How does an antibody grip a surface where oily side chains sit right beside charged ones? This site on a STAS/SEC14 domain-containing protein from Hymenobacter mixes leucines and phenylalanines with several aspartates and arginines. Covering nonpolar groups is generally favorable, but taking water away from a charge is costly unless the binder supplies a polar partner.

The target sequence: MRHRLRYMQPTATPKLYFENSVGRLLEHPEGFVIFQYRPGKRQLSDLQALLTHTRNLLVRNDWHRMLGDQRQMAPFTEEESAWIVDYWLDASRQRPGGLRGAILLADDAFARLSMDQVMHEAKASVLSYRFFDAEDKAVAWLREVA

The starting antibody Fv: VH: QVQLQESGPGLVKPSETLSLTCTVSGFSVSGADWHWVRQAPGKGLEWLGVIWKSGKLNYNTPFTSRLTISVDTSKNQFSLKLSSVTAADTAVYYCARDGKDPSSHWGQGTLVTVSS VL: EIVLTQSPDFQSVTPKEKVTITCRASQSISQNFHWYQQKPDQSPKLLIKHISILASGIPSRFSGSGSGTDFTLTINSLEAEDAATYYCQQMNPKSLTFGQGTKLEIK

All structures here are computed, and every effect on binding is a prediction drawn from the modelled interface, with nothing measured. Residues are numbered sequentially along each chain. Each mutant is built on the best design so far, the incumbent, and its edits carry forward only if it ranks better.

What happens with heavy-chain D98->L and light-chain S30->G?

Result: The mutant ranks far worse. In the starting design, light-chain S30 rests against target D116 and hydrogen-bonds to it, while heavy-chain D98 grazes target A109 and R112. Removing an acid near that arginine may be costly, but the mutant cannot be placed reliably on the target, so its contacts are unknown.

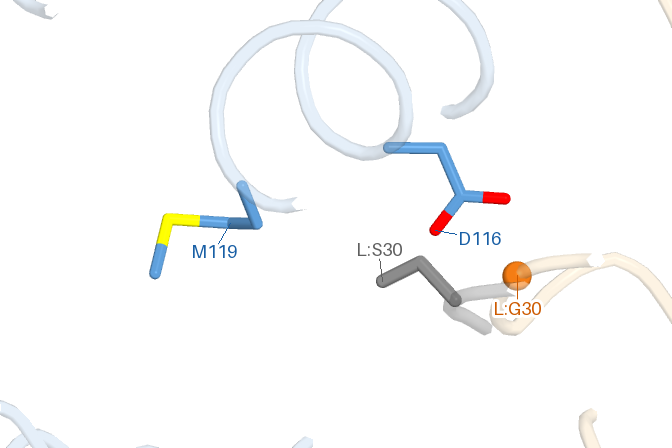
Light-chain S30->G near target D116 and M119, with the old side chain gray, the new one orange and target residues blue. Here and below, any dashes link polar atoms that lie close in one sampled model; a bond that most other predictions lack is treated as absent in the text.

How do heavy-chain G99->E and K100->R fare in CDR-H3?

Result: This pair ranks worse. Both positions keep their backbone hydrogen bonds to target R112, and the new arginine adds a salt bridge to target D107, which the lysine only lay against. Elsewhere, light-chain N32 loses a hydrogen bond to target D116, a loss that may outweigh the new charge pair.

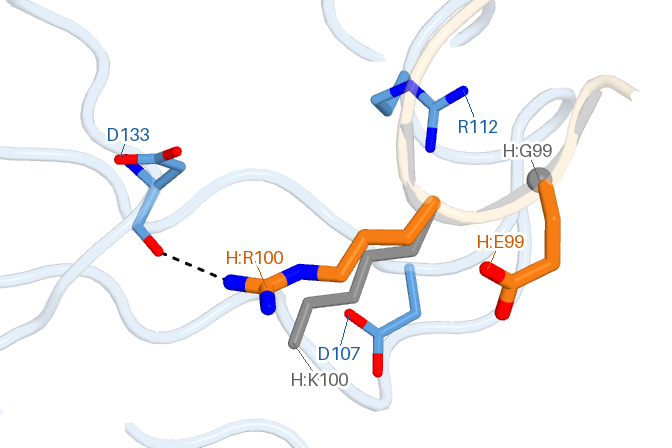
Heavy-chain G99->E and K100->R with target D107, R112 and D133.

What about light-chain N32->F with H50->Q?

Result: It ranks far worse. Light-chain N32 hydrogen-bonds to target D116 through both backbone and side chain. Phenylalanine spreads across target R112, L113, D116 and F131 but makes neither bond, while light-chain Q50 meets target L105 as histidine did. Covering a carboxylate without satisfying it is a plausible cause.

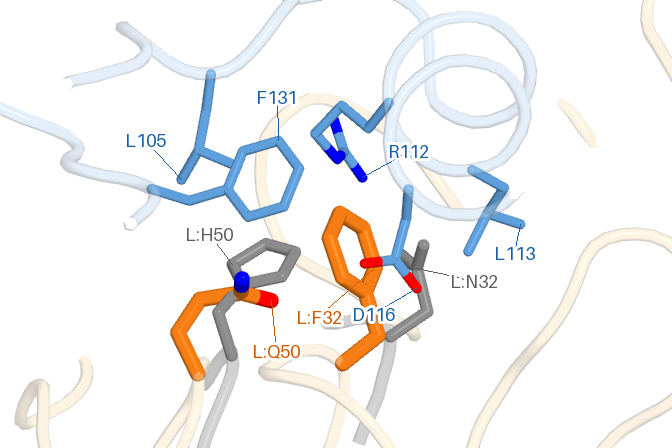
Light-chain N32->F and H50->Q with target L105, R112, L113, D116 and F131.

How does the site respond to light-chain S30->Y, Q31->W and H50->T?

Result: The trio ranks far worse. Light-chain S30 and Q31 both hydrogen-bond to target D116, and light-chain H50 leans on target L105. Two large rings may crowd CDR-L1, though there is no trustworthy structure in which to check.

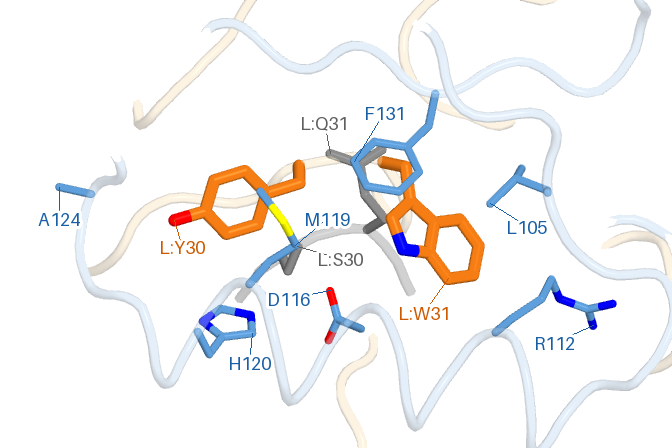
Light-chain S30->Y and Q31->W among target residues including D116, H120 and F131.

What if light-chain S30->G is paired with light-chain N92->E?

Result: The mutant ranks better and becomes the incumbent. Glycine gives up the serine's hydrogen bond to target D116, and light-chain position 92 only brushes target L113 before and after. Light-chain P93 gains contact with target F110, while heavy-chain D33 comes close to the like-charged target D108. The edited contacts do not explain the gain, but a small resettling of the antibody might.

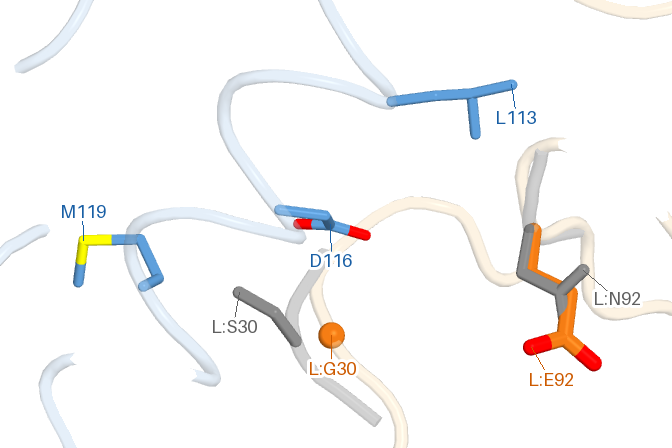
Light-chain S30->G and N92->E with target L113, D116 and M119.

What comes of heavy-chain N58->T and light-chain H50->I?

Result: Together they rank better, and both carry forward. Light-chain I50 keeps the contact with target L105 and also reaches F131, a nonpolar pair that suits isoleucine. Heavy-chain position 58 has no consistent target contact in either form, but the close approach of heavy-chain D33 to target D108 disappears. Added packing or reduced repulsion could each contribute.

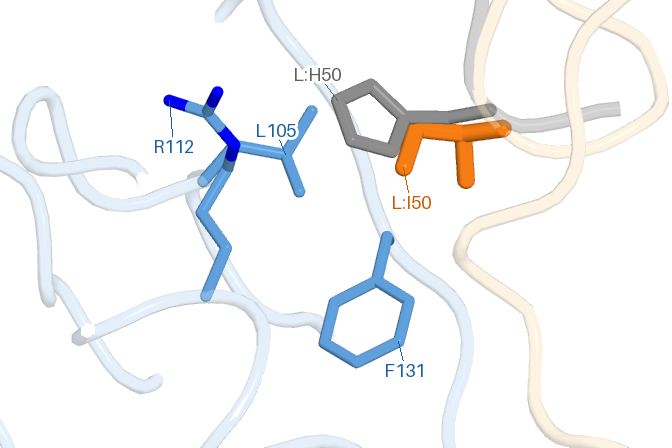
Light-chain H50->I with target L105, R112 and F131.

Where do heavy-chain W52->R and D98->W land?

Result: They rank far worse than the incumbent. Heavy-chain W52 covers target F110 and L113, and heavy-chain D98 by now forms a salt bridge with target R112. The mutant's placement is uncertain, but putting a charge on an oily patch while removing the arginine's partner looks doubly unfavorable.

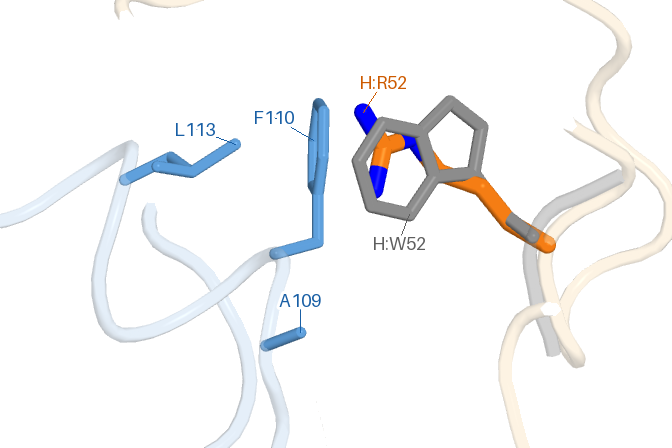
Heavy-chain W52->R, overlaid on the incumbent's pose, with target A109, F110 and L113.

What about heavy-chain P102->R with light-chain K49->T and I50->V?

Result: This combination ranks far worse, with no dependable binding geometry. Threonine cannot replace the salt bridge from light-chain K49 to target D133, and valine offers less surface to target L105 and F131. Heavy-chain P102 skims target R112, so an arginine there might also add repulsion.

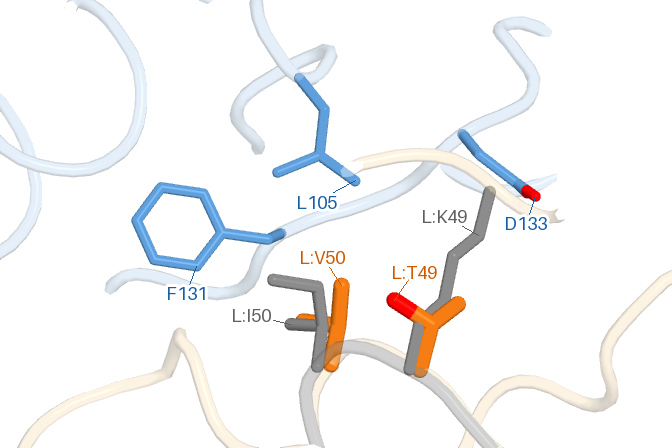
Light-chain K49->T and I50->V, overlaid on the incumbent's pose, with target L105, F131 and D133.

How do heavy-chain D101->E and light-chain Q31->I and S52->D compare?

Result: The ranking is far worse, and the antibody sits differently on the target. Light-chain I31 touches target F131, F132 and D133 but lacks the glutamine's backbone hydrogen bond to target D116. Neither new acid finds a steady partner. With the whole arrangement shifted, no single edit can be blamed.

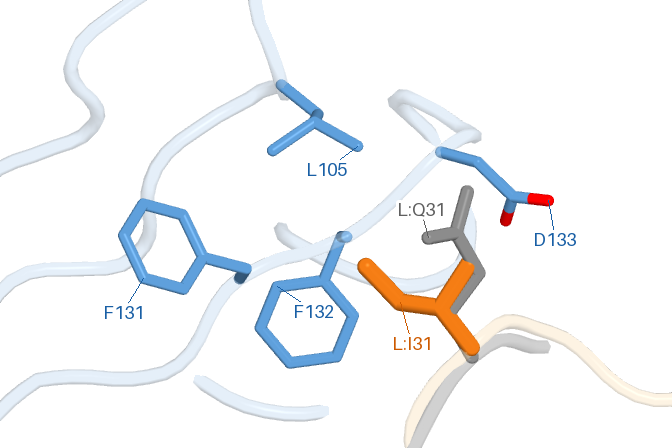
Light-chain Q31->I, with the old binder overlaid on the new pose, beside target L105, F131, F132 and D133.

What do heavy-chain G99->E and K100->Q do alongside light-chain I50->W?

Result: The mutant ranks far worse. In the incumbent, both heavy-chain positions hold target R112 through their backbones, and light-chain I50 fits against target L105 and F131. A more negative loop near target D107, or an oversized tryptophan, could be responsible, but the modelled complex is too uncertain to tell.

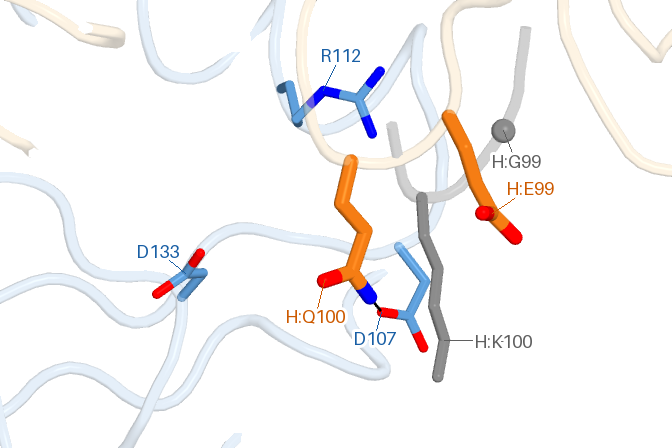
Heavy-chain G99->E and K100->Q with target D107, R112 and D133.

And heavy-chain D33->L with light-chain Q31->Y?

Result: These rank far worse. Heavy-chain D33 lies at the edge of target A109 and F110, where leucine might seem at home. Light-chain Q31 touches target F131 and bonds to target D116 through its backbone. No reliable structure emerges, so the cause stays open.

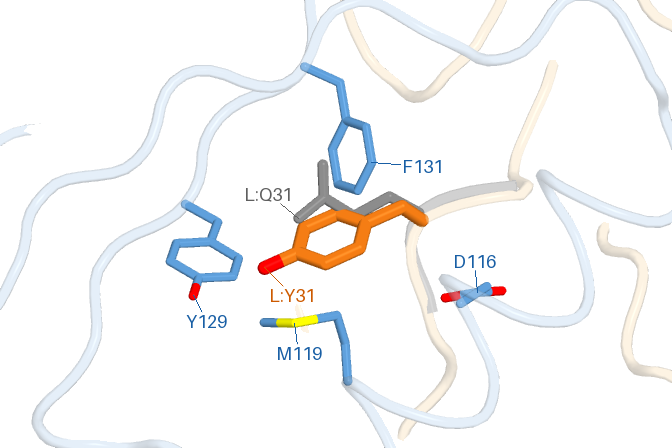
Light-chain Q31->Y with target D116, M119, Y129 and F131.

What follows from heavy-chain D33->Y and W52->F plus light-chain K49->H?

Result: The set ranks far worse and has no well-defined position on the target. Phenylalanine offers target F110 and L113 a smaller ring, and a mostly neutral histidine is probably a poorer partner than lysine for target D133. The tyrosine adds bulk where there was only glancing contact.

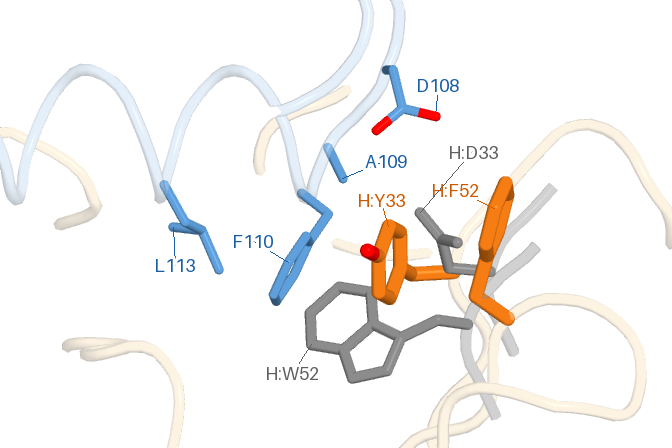
Heavy-chain D33->Y and W52->F, overlaid on the incumbent's pose, with target D108, A109, F110 and L113.

How about light-chain N32->S, I50->H and E92->N?

Result: This mutant ranks better and takes over as the incumbent. Light-chain S32 keeps the backbone and side-chain hydrogen bonds to target D116, while shedding the asparagine's packing and its bond to the backbone of target R112. The other edits restore starting residues, with light-chain H50 giving up target F131 and light-chain N92 still grazing target L113. Serine may satisfy the aspartate with less crowding, though its effect is not isolated.

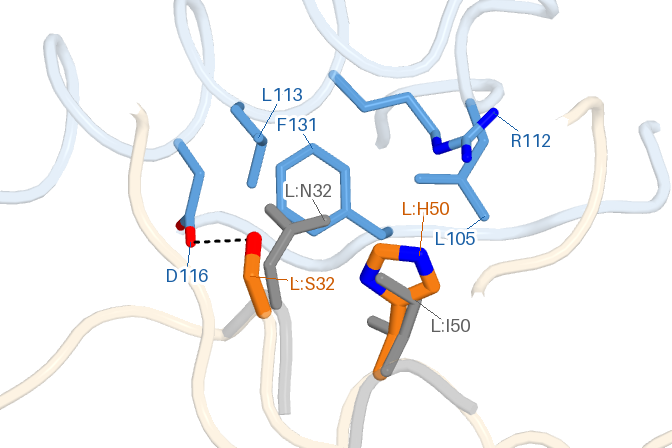
Light-chain N32->S and I50->H with target L105, R112, L113, D116 and F131.

What happens when CDR-L1 takes light-chain S28->H, G30->L and Q31->L?

Result: It ranks far worse. Light-chain L30 gains packing against target M119 and H120, and light-chain L31 against target L105 and D116. However, hydrogen bonds to target H120 and the target Y129 backbone vanish, as does the backbone bond from light-chain S32 to target D116. Nonpolar contact appears to be a poor trade for this network.

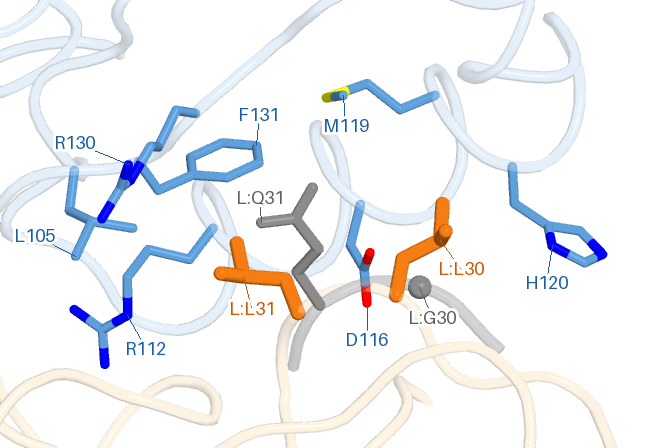
Light-chain G30->L and Q31->L among target residues including L105, D116, M119 and H120.

Where do heavy-chain D98->R and G99->D with light-chain I53->G stand?

Result: They rank far worse. The charge reversal removes the salt-bridge partner of target R112, right beside heavy-chain G99, whose backbone binds the same arginine. Light-chain I53->G deletes the side chain resting on target F132. Both losses are plausible causes, though the new contacts cannot be read with confidence.

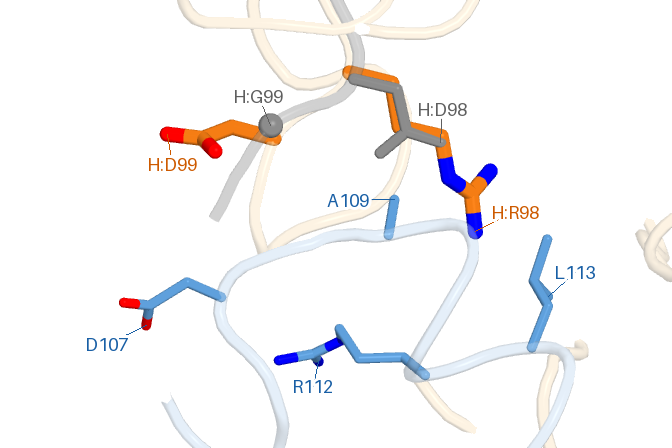
Heavy-chain D98->R and G99->D with target D107, A109, R112 and L113.

What is the effect of light-chain Q31->K and M91->Y?

Result: The pair ranks worse. Lysine reproduces the glutamine's contacts with target D116, Y129 and F131, and tyrosine meets target L113 as methionine did. The contacts do not explain the drop.

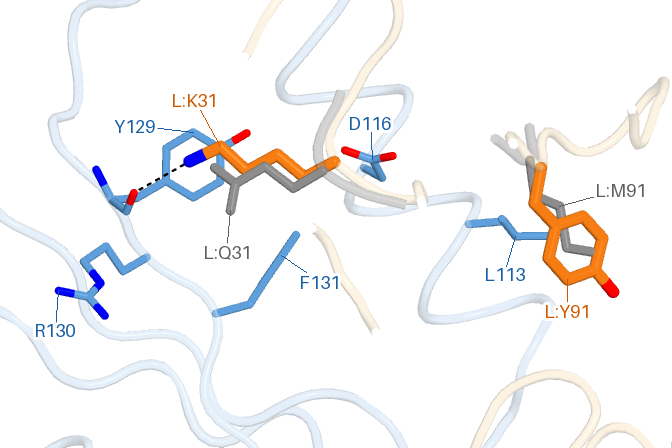
Light-chain Q31->K and M91->Y with target L113, D116, Y129, R130 and F131.

How does light-chain Q31->Y fare with light-chain N92->W?

Result: Against the incumbent, it ranks worse. Tyrosine keeps the backbone bond to target D116 but leaves target Y129, touching target L105 and bonding to the target R112 backbone instead. Tryptophan reaches target D116, Q117 and H120, while light-chain P93 loses target F110 and L113. The rings may gain their contacts at the expense of more useful ones.

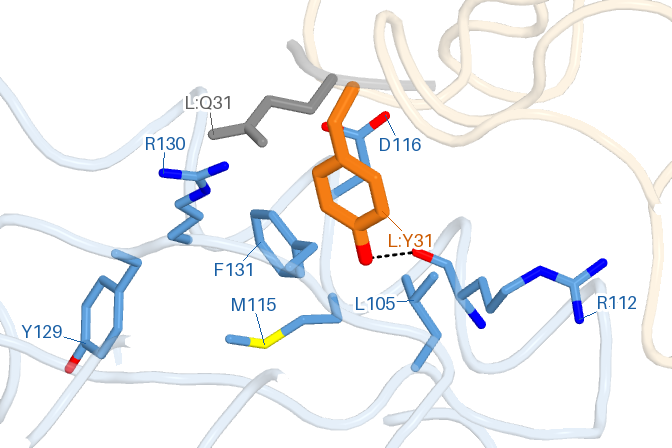
Light-chain Q31->Y among target residues including L105, R112, D116 and Y129.

The best design overall is the mutant made by light-chain N32->S, I50->H and E92->N. It ranks far better than the start and has a confidently predicted interface. Its net edits are just heavy-chain N58->T and light-chain S30->G and N32->S.

Its sequence: VH: QVQLQESGPGLVKPSETLSLTCTVSGFSVSGADWHWVRQAPGKGLEWLGVIWKSGKLTYNTPFTSRLTISVDTSKNQFSLKLSSVTAADTAVYYCARDGKDPSSHWGQGTLVTVSS VL: EIVLTQSPDFQSVTPKEKVTITCRASQSIGQSFHWYQQKPDQSPKLLIKHISILASGIPSRFSGSGSGTDFTLTINSLEAEDAATYYCQQMNPKSLTFGQGTKLEIK

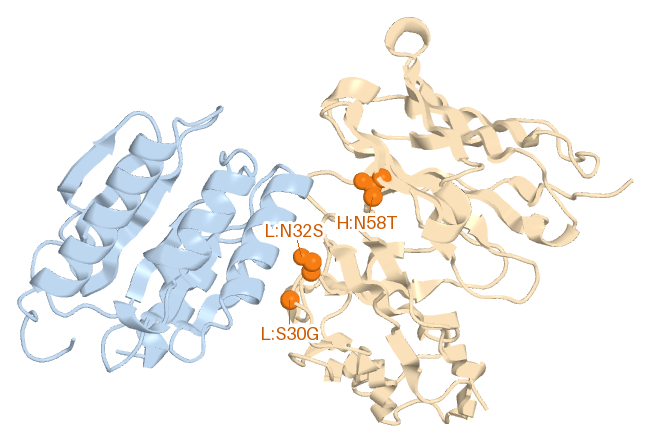
The final complex, with the target pale blue, the binder pale orange and side chains that differ from the start as orange spheres.

For this target, the predictions favor polar partners for the charges. Target D116 takes hydrogen bonds from light-chain S32 and the backbone of light-chain Q31, in a loop that does best with small residues at positions 30 and 32 and glutamine between them. Target R112 pairs with the acid of heavy-chain D98 and the backbones of heavy-chain G99 and K100. Two lysines, heavy-chain K53 and light-chain K49, meet target D108 and D133 respectively.

The nonpolar surface is best served by a broad ring at heavy-chain W52, with light-chain M91 and P93 helping to cover the patch at target F110 and L113. Light-chain H50 and I53 cover target L105 and F132. Because the edits come in groups, preferences at single positions remain inferences. Taken together, the predictions argue against bulky replacements in CDR-L1, removing or reversing salt-bridge charges, and trading hydrogen bonds around target D116 for extra packing.